Mutating a nanobody against the spastin MIT domain

The nanobody in this tutorial covers a helical surface on the MIT domain of human spastin, a microtubule-severing enzyme. That surface has a hydrophobic middle, with acidic residues toward one end and a cluster of arginine and lysine toward the other.

Target sequence: HKQAFEYISIALRIDEDEKAGQKEQAVEWYKKGIEELEKGIAVIVTGQGEQCERARRLQAKMMTNLVMAKDRLQLL

Starting nanobody: EVQLVESGGGLVQPGGSLRLSCAASGFFFRYYDMYWVRQAPGKGLEWVATINPGGDETYYVDSVKGRFTISRDNAKKSLYLQMNSLRAEDTAVYYCARLYELSDYEPEPPLEPIYRGQGTLVTVSS

Here is the predicted structure of the unmutated complex.
Amino acid sequence: HKQAFEYISIALRIDEDEKAGQKEQAVEWYKKGIEELEKGIAVIVTGQGEQCERARRLQAKMMTNLVMAKDRLQLL
Amino acid sequence: EVQLVESGGGLVQPGGSLRLSCAASGFFFRYYDMYWVRQAPGKGLEWVATINPGGDETYYVDSVKGRFTISRDNAKKSLYLQMNSLRAEDTAVYYCARLYELSDYEPEPPLEPIYRGQGTLVTVSS
């Protein structure tokens, strides 16, 4: 999941930088981040780990970033 | 360019209230965790509060719990800190802050490197 957040951060920086004009690069980084988020979310669901506050927060962050990245892809 | 501009600081008596505001620009504000941090005279930075992108998860350093409320308005790209029951030890320059990269968890951010504005001074004194 750490890799996913890094990929999404890169995508956001490119997407936010109007000067870059490199929407296709942002798209590729969003896609990489989405792939990693989907893998990480699936592991948490199947892992049956402790229902601790920390795991709940991590899952919520992964879902939020997944929704955001997919929304950005539709706009690009 | 990420820009954060704090306002609303001032001089207030102990027990008083202030509301700080932060105007954000240069990034997609609604997608980021946002933070308030503060620096007392002669001290290092201290984390105060965190709010998630949706505004429904908030976290506070123990010394301000029950007194401070962080909030955000994503449509206005604005972050707020309502400070009640102020004490002398709350005297500091307050900064609106954002991490360089998306955080994977934990409410308390690393305090450097971090984007922050010039700050707004809050003085609590009789």

Residues are numbered sequentially along each chain, not by an antibody scheme. All structures here are predictions, and every change in binding is computed from them rather than measured. Each step applies mutations to the baseline, the best design so far.

Step 1. F27R and Y31E change CDR1, while E101Q and Y105Q change CDR3. Binder Tyr31 rests on target Met68 and Arg72, and Glu101 on target Ser9; Phe27 and Tyr105 only graze target Glu16 and Lys61, respectively. Predicted affinity after these mutations is greatly reduced, so the baseline stays. No reliable pose emerges to explain it. A charge beside the target's methionine may be costly, but no single mutation can be blamed.

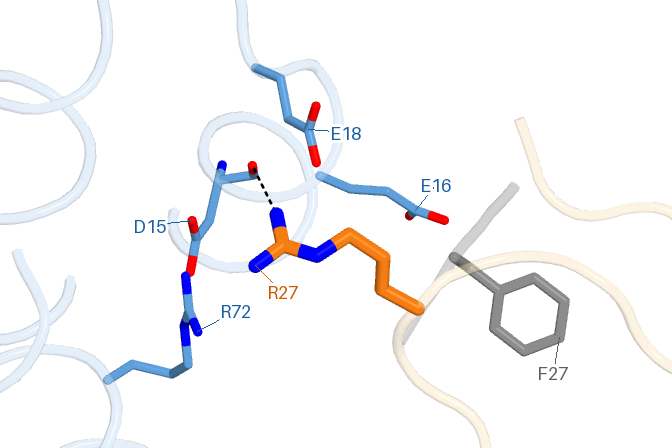
F27R near target Asp15, Glu16, Glu18 and Arg72, with the old side chain gray, the new one orange and target residues blue. Throughout, dashed lines are the polar contacts of just the one model drawn; the text goes by what most predictions agree on, which may be fewer bonds.

Step 2. D104R and Y105Q replace an aspartate lying against target His1 and Phe5 and the tyrosine near target Lys61. The pair probably makes little difference to predicted binding and is not kept. Arg104 meets target Lys2 and Phe5, and Gln105 hydrogen-bonds to target Arg54. Binder Glu106 trades its salt bridges with target Arg54 and Arg57 for pairing with Lys61, so gains and losses may cancel.

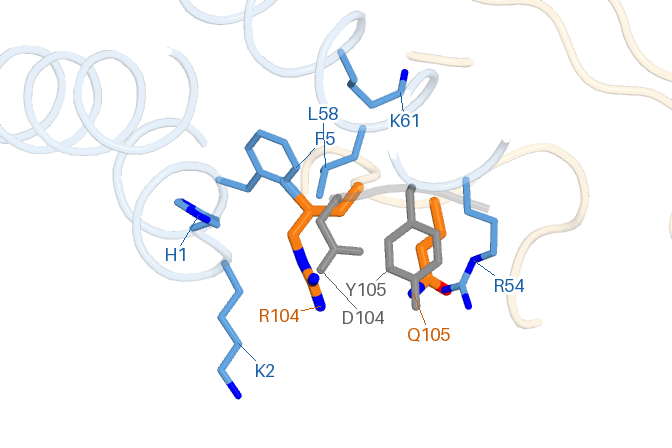
D104R and Y105Q with target Lys2, Phe5, Arg54 and Lys61.

Step 3. Y32F removes a hydroxyl bonded to target Glu16, and L102N replaces a leucine that covers target Ile8 and Leu12 and shares a backbone hydrogen bond with Ser9. In the model, the pair seems inconsequential for binding, and the baseline stands. Phe32 still touches target Leu12, while Asn102 hydrogen-bonds to target Lys61 and Asn65. These bonds, with a salt bridge from binder Arg30 to target Asp71, may offset the lost contacts.

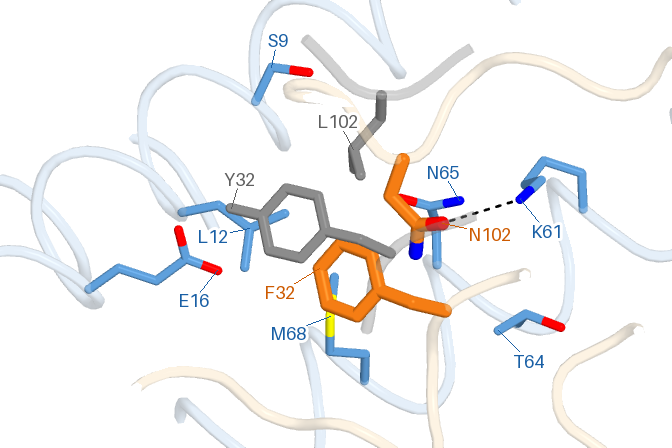
L102N and Y32F among target Ser9, Leu12, Glu16, Lys61 and Asn65.

Step 4. Y31M, Y32K, Y100R and E106Q come together. The CDR1 tyrosines cover target Met68, Arg72, Leu12 and Glu16; binder Tyr100 brushes target Arg13, and Glu106 pairs with target Arg54 and Arg57. The computed binding outlook is strongly negative, and the set is dropped. The binder cannot be placed with confidence, perhaps because both CDR1 tyrosine rings leave the hydrophobic patch at once.

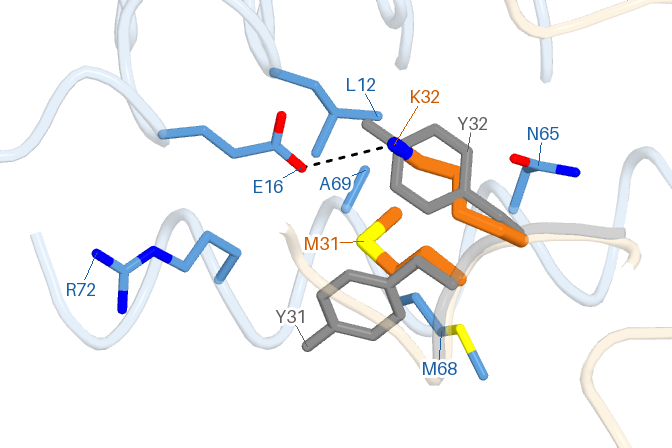
Y31M and Y32K with target Leu12, Glu16, Met68 and Arg72.

Step 5. L102Y enlarges the leucine on target Ile8 and Leu12, and S103E replaces a serine that skims target Phe5 and Lys61. Swap these in and the nanobody ends up a weaker predicted binder, so neither is retained. Yet Tyr102 keeps the leucine's contacts and adds target Phe5, Asn65 and Met68, while Glu103 gains a backbone hydrogen bond with target Lys61. Crowding may be the cost, since binder Glu101 and Asp104 lose their packing against target Ser9 and Phe5.

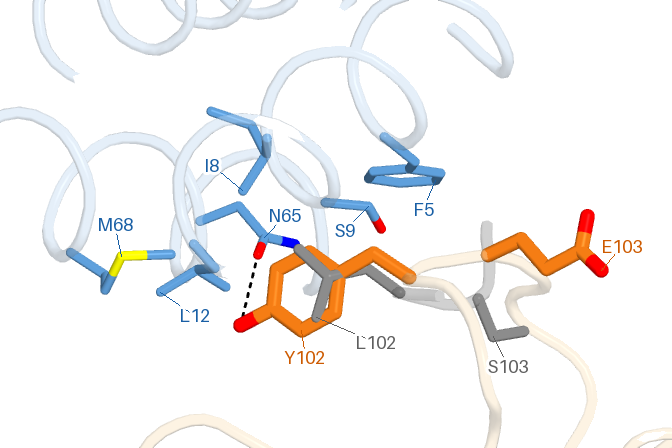
L102Y and S103E beside target Phe5, Ile8, Leu12, Asn65 and Met68.

Step 6. D33E, E57Q, D104Y and E106Q alter four acidic residues. In that order, the originals pair with target Lys61, graze Ala60, lie on His1 and Phe5, and pair with Arg54 and Arg57. Modelled affinity afterward is essentially unchanged, as is the baseline. Glu33 preserves the salt bridge and Gln57 remains peripheral. Tyr104 reaches target Lys2, Phe5 and Leu58, and Gln106 still contacts both arginines, which may compensate for its lost charge.

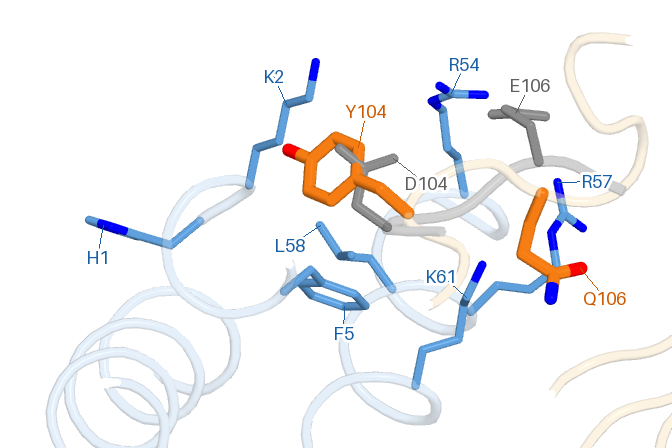
D104Y and E106Q with target Lys2, Phe5, Arg54, Arg57 and Leu58.

Step 7. Y31M replaces the ring on target Met68 and Arg72, alongside E101W, D104F and Y105D at positions facing target Ser9, Phe5 and Lys61, respectively. The combination probably impairs binding severely, by the model's estimate, and is discarded. There is no dependable pose to inspect. Every set that replaces binder Tyr31 has now fared badly, which suggests its ring matters, although it never changes alone.

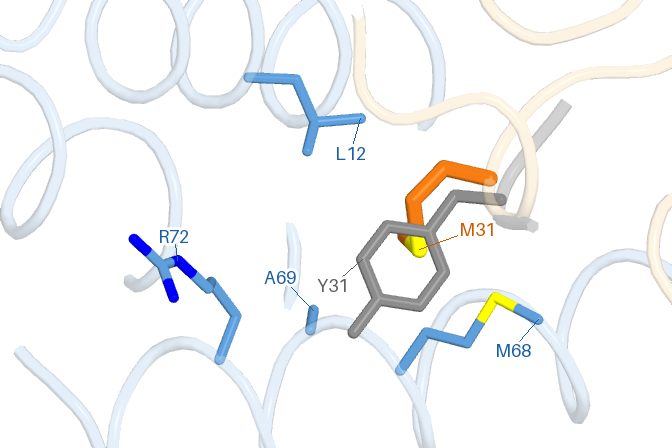
Y31M near target Leu12, Met68, Ala69 and Arg72.

Step 8. D33K reverses the charge that pairs with target Lys61, and Y105A trims a tyrosine in marginal contact with the same lysine. Placed in the baseline, they seem highly unfavorable to predicted binding and are left out. The new pose is uncertain. Since position 105 accepts glutamine in step 2, the likelier cause is a salt bridge turned into repulsion between lysines.

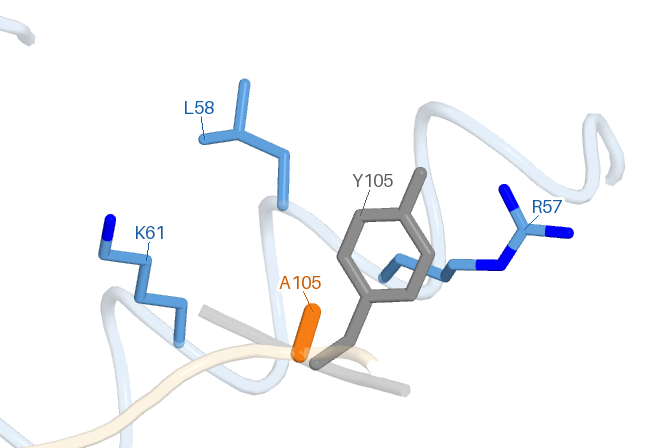
Y105A near target Arg57, Leu58 and Lys61, with the old binder superimposed on the new pose.

Step 9. L102P and E106P put prolines in place of the leucine on target Ile8 and Leu12 and the glutamate paired with target Arg54 and Arg57. The predicted binding outlook is negative, so the baseline holds. Pro102 touches target Phe5 and Ser9 without the backbone hydrogen bond, and Pro106 lies against target Lys61. Losing the leucine's packing with no new hydrogen bonds at that position may matter, as may the restricted backbone.

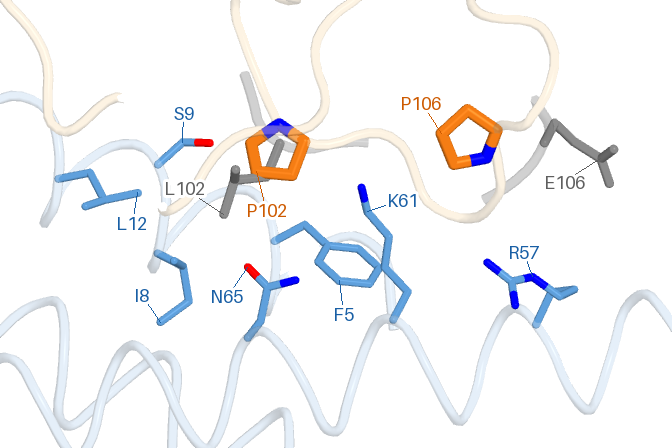
L102P and E106P with target Phe5, Ile8, Ser9, Leu12 and Lys61.

Step 10. F28K replaces a ring lying across target Asp15, Glu16 and Arg72, and D104I replaces the aspartate on target His1 and Phe5. With these swapped in, the nanobody is expected to bind more weakly, and both are dropped. Lys28 gains a salt bridge to target Glu18 but sits close to the positive Arg72. Ile104 makes the same contacts as the tolerated tyrosine of step 6, so suspicion falls on the lysine.

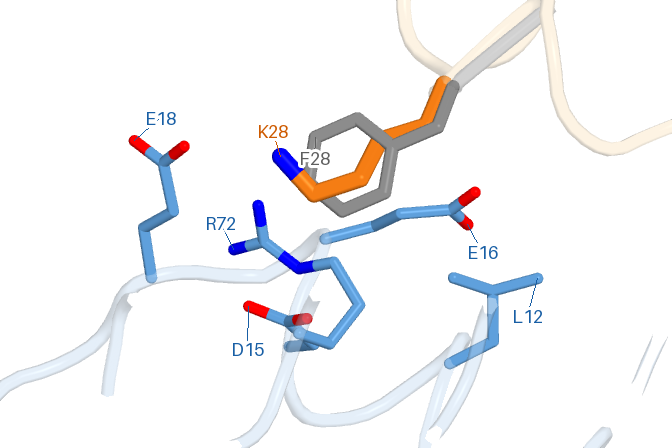
F28K among target Asp15, Glu16, Glu18 and Arg72.

Step 11. Y105E replaces the tyrosine skirting target Lys61, and E106D shortens the partner of target Arg54 and Arg57. Computed affinity after the pair is about the same, and the baseline remains. Both new acids form salt bridges with target Arg54, and Glu105 also touches target Leu58. The pairing with target Arg57 is lost, so attraction appears merely redistributed.

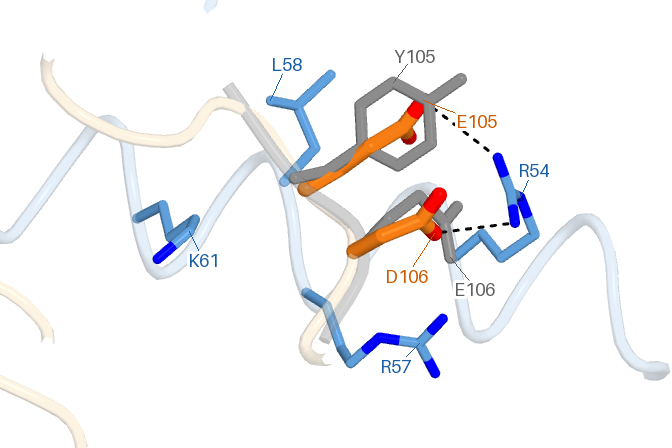
Y105E and E106D facing target Arg54, Arg57, Leu58 and Lys61.

Step 12. E101V changes the residue on target Ser9, and P109E changes one with no lasting target contact. These mutations probably leave modelled binding where it was, and are not adopted. Val101 still meets the serine and Glu109 finds no steady partner, suggesting that the charge at binder position 101 is dispensable.

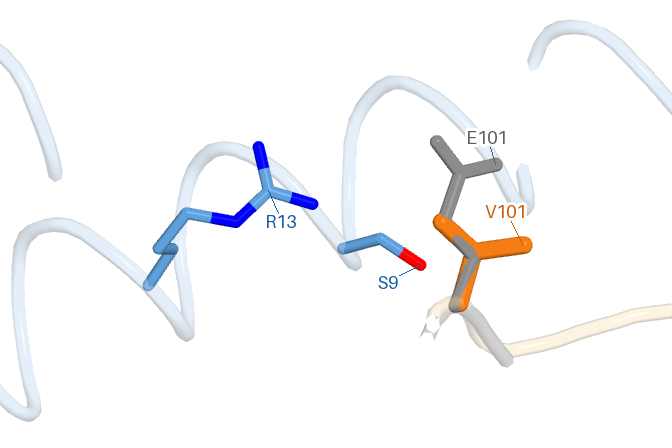
E101V beside target Ser9 and Arg13.

Step 13. L102P again replaces the leucine on target Ile8 and Leu12, now with Y105L at the position grazing target Lys61. In the baseline, this pair seems unfavorable to predicted binding and is set aside. Leu105 gains contacts with target Arg54, Arg57 and Leu58, but Pro102 touches only target Ser9, without the hydrogen bond. Taken with step 9, this points to proline as a poor fit at 102.

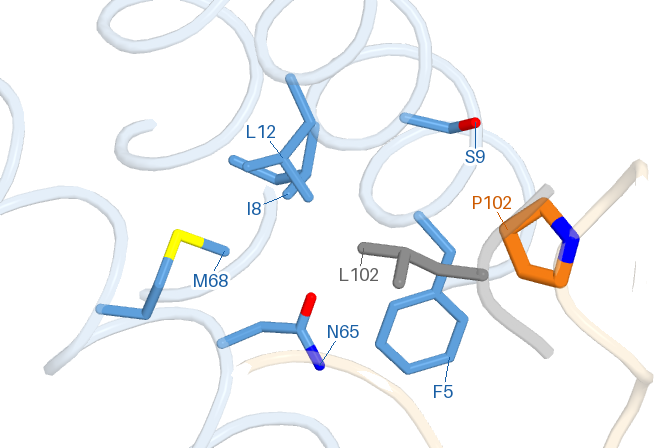
L102P with target Phe5, Ile8, Ser9 and Leu12.

Step 14. E101F and E106D replace the glutamates that meet target Ser9 and target Arg54 and Arg57, respectively. The computed binding outlook is likely neutral, leaving the baseline in place. Phe101 leans on target Arg13, which also gains a backbone hydrogen bond with binder Tyr100, while Asp106 hardly reaches target Arg57. Either the new contacts compensate, or the lost salt bridges contribute little.

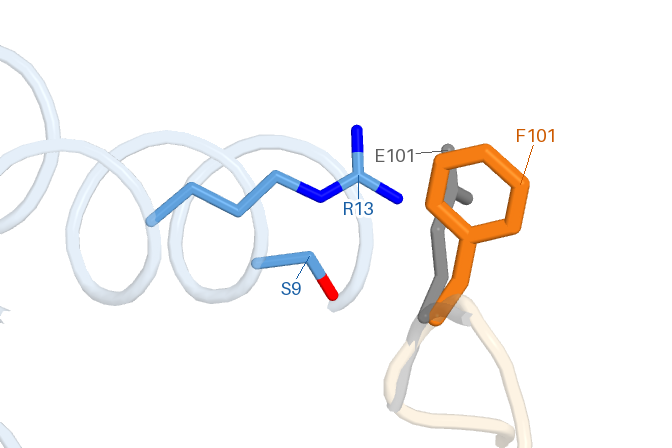
E101F beside target Ser9 and Arg13.

Step 15. E57W in CDR2 and Y105N in CDR3 change residues that only brush target Ala60 and Lys61, respectively. Swap them in and the nanobody is predicted to bind much like the baseline, which stays. Binder Trp57 lies against target Arg57 and Ala60, and Asn105 remains marginal. Extra bulk at this edge apparently adds little.

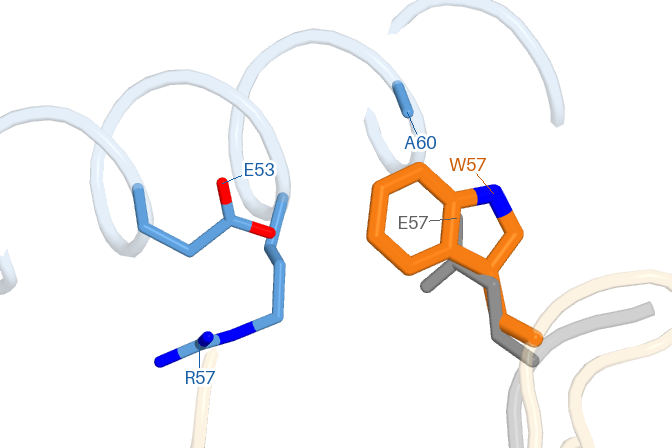
E57W near target Glu53, Arg57 and Ala60.

Step 16. S103T adds a methyl group to the serine skimming target Phe5 and Lys61, and D104P replaces the aspartate on target His1 and Phe5. Predicted affinity after these mutations is improved, and this design becomes the baseline. Thr103 makes a backbone hydrogen bond with target Lys61, Pro104 rests on target Lys2 and Phe5, and binder Leu102 now reaches that phenylalanine too. A branched residue followed by proline may hold the loop in a fitting shape, though their contributions cannot be separated.

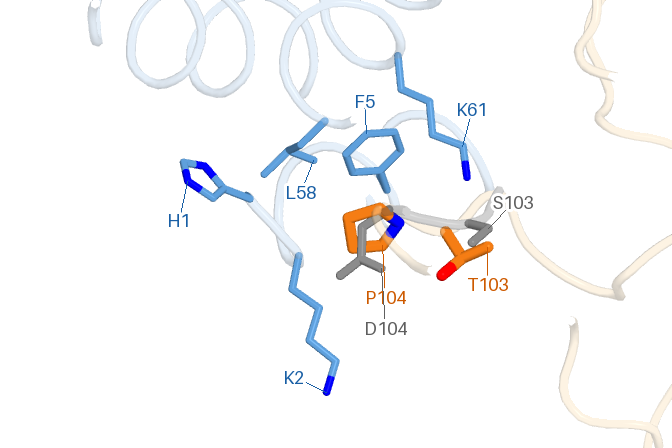
D104P and S103T with target His1, Lys2, Phe5, Leu58 and Lys61.

Step 17. E101Y, Y105D, E108D and P113D all fall in CDR3. In the new baseline, Glu101 touches target Ser9 and pairs with Arg13, Tyr105 has a backbone hydrogen bond with target Lys61, and the other two lack steady contacts. The set probably improves binding, according to the model, and all four are carried forward. Tyr101 only grazes the serine, Asp105 keeps the backbone bond, and Asp108 and Asp113 have no steady partner. The contacts do not explain the gain.

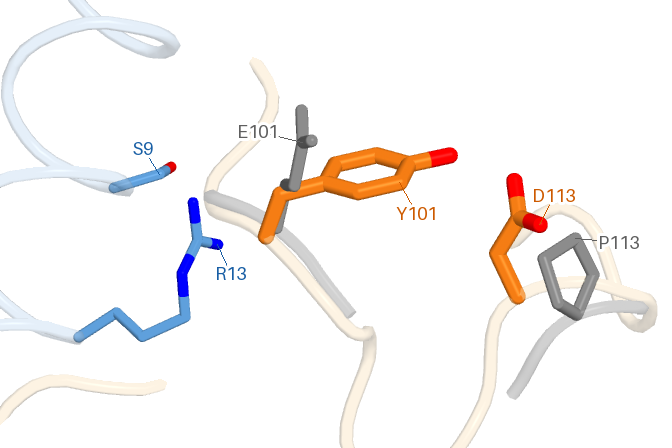
E101Y and P113D, shown with target Ser9 and Arg13.

Step 18. E57D shortens a glutamate that now pairs with target Arg56 but lies near the like-charged Glu53, and E106W replaces the partner of target Arg54 and Arg57. Placed in the baseline, the pair seems slightly favorable to predicted binding and is kept. Binder Asp57 forms a salt bridge with target Arg57, and Trp106 lies against that same arginine. Relief of repulsion may help, partly offset as binder Leu102 leaves target Phe5 and binder Asp105 loses its backbone bond.

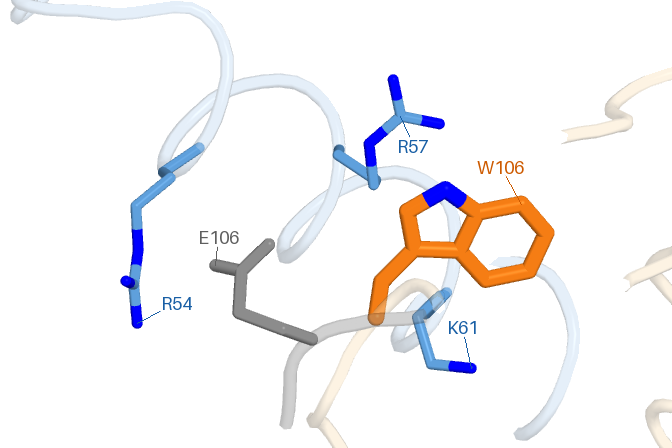
E106W with target Arg54, Arg57 and Lys61.

The best design overall carries E57D, E101Y, S103T, D104P, Y105D, E106W, E108D and P113D. It is predicted to bind far better than the start, with moderate confidence in the modelled interface.

Final sequence: EVQLVESGGGLVQPGGSLRLSCAASGFFFRYYDMYWVRQAPGKGLEWVATINPGGDDTYYVDSVKGRFTISRDNAKKSLYLQMNSLRAEDTAVYYCARLYYLTPDWPDPPLEDIYRGQGTLVTVSS

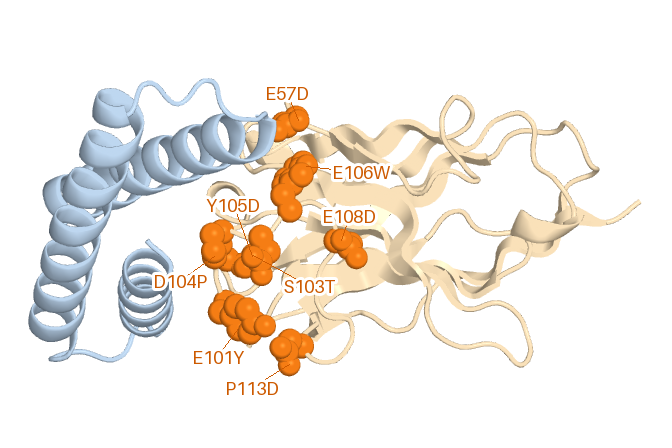
The whole final complex, with the target pale blue, the binder pale orange and side chains that differ from the start as orange spheres.

Against this target, the predictions favor an aromatic CDR1, with binder Phe28, Tyr31 and Tyr32 spread over target Leu12, Asp15, Glu16, Met68 and Arg72. Phenylalanine appears acceptable at binder position 32. They also favor an acid, aspartate or glutamate, at binder position 33 to pair with target Lys61.

In CDR3, they favor Leu102 on target Ile8 and Leu12, followed by Thr103 bonded to target Lys61 and Pro104 against target Phe5. Binder Asp57 and Trp106 together offer a small predicted benefit around target Arg57, while binder positions 101, 105 and 106 tolerate varied side chains.

The predictions argue against lysine at binder positions 28, 32 or 33, replacement of Tyr31, proline at 102, and Tyr102 combined with Glu103. Because every step changes several residues, each of these preferences is an inference from combinations.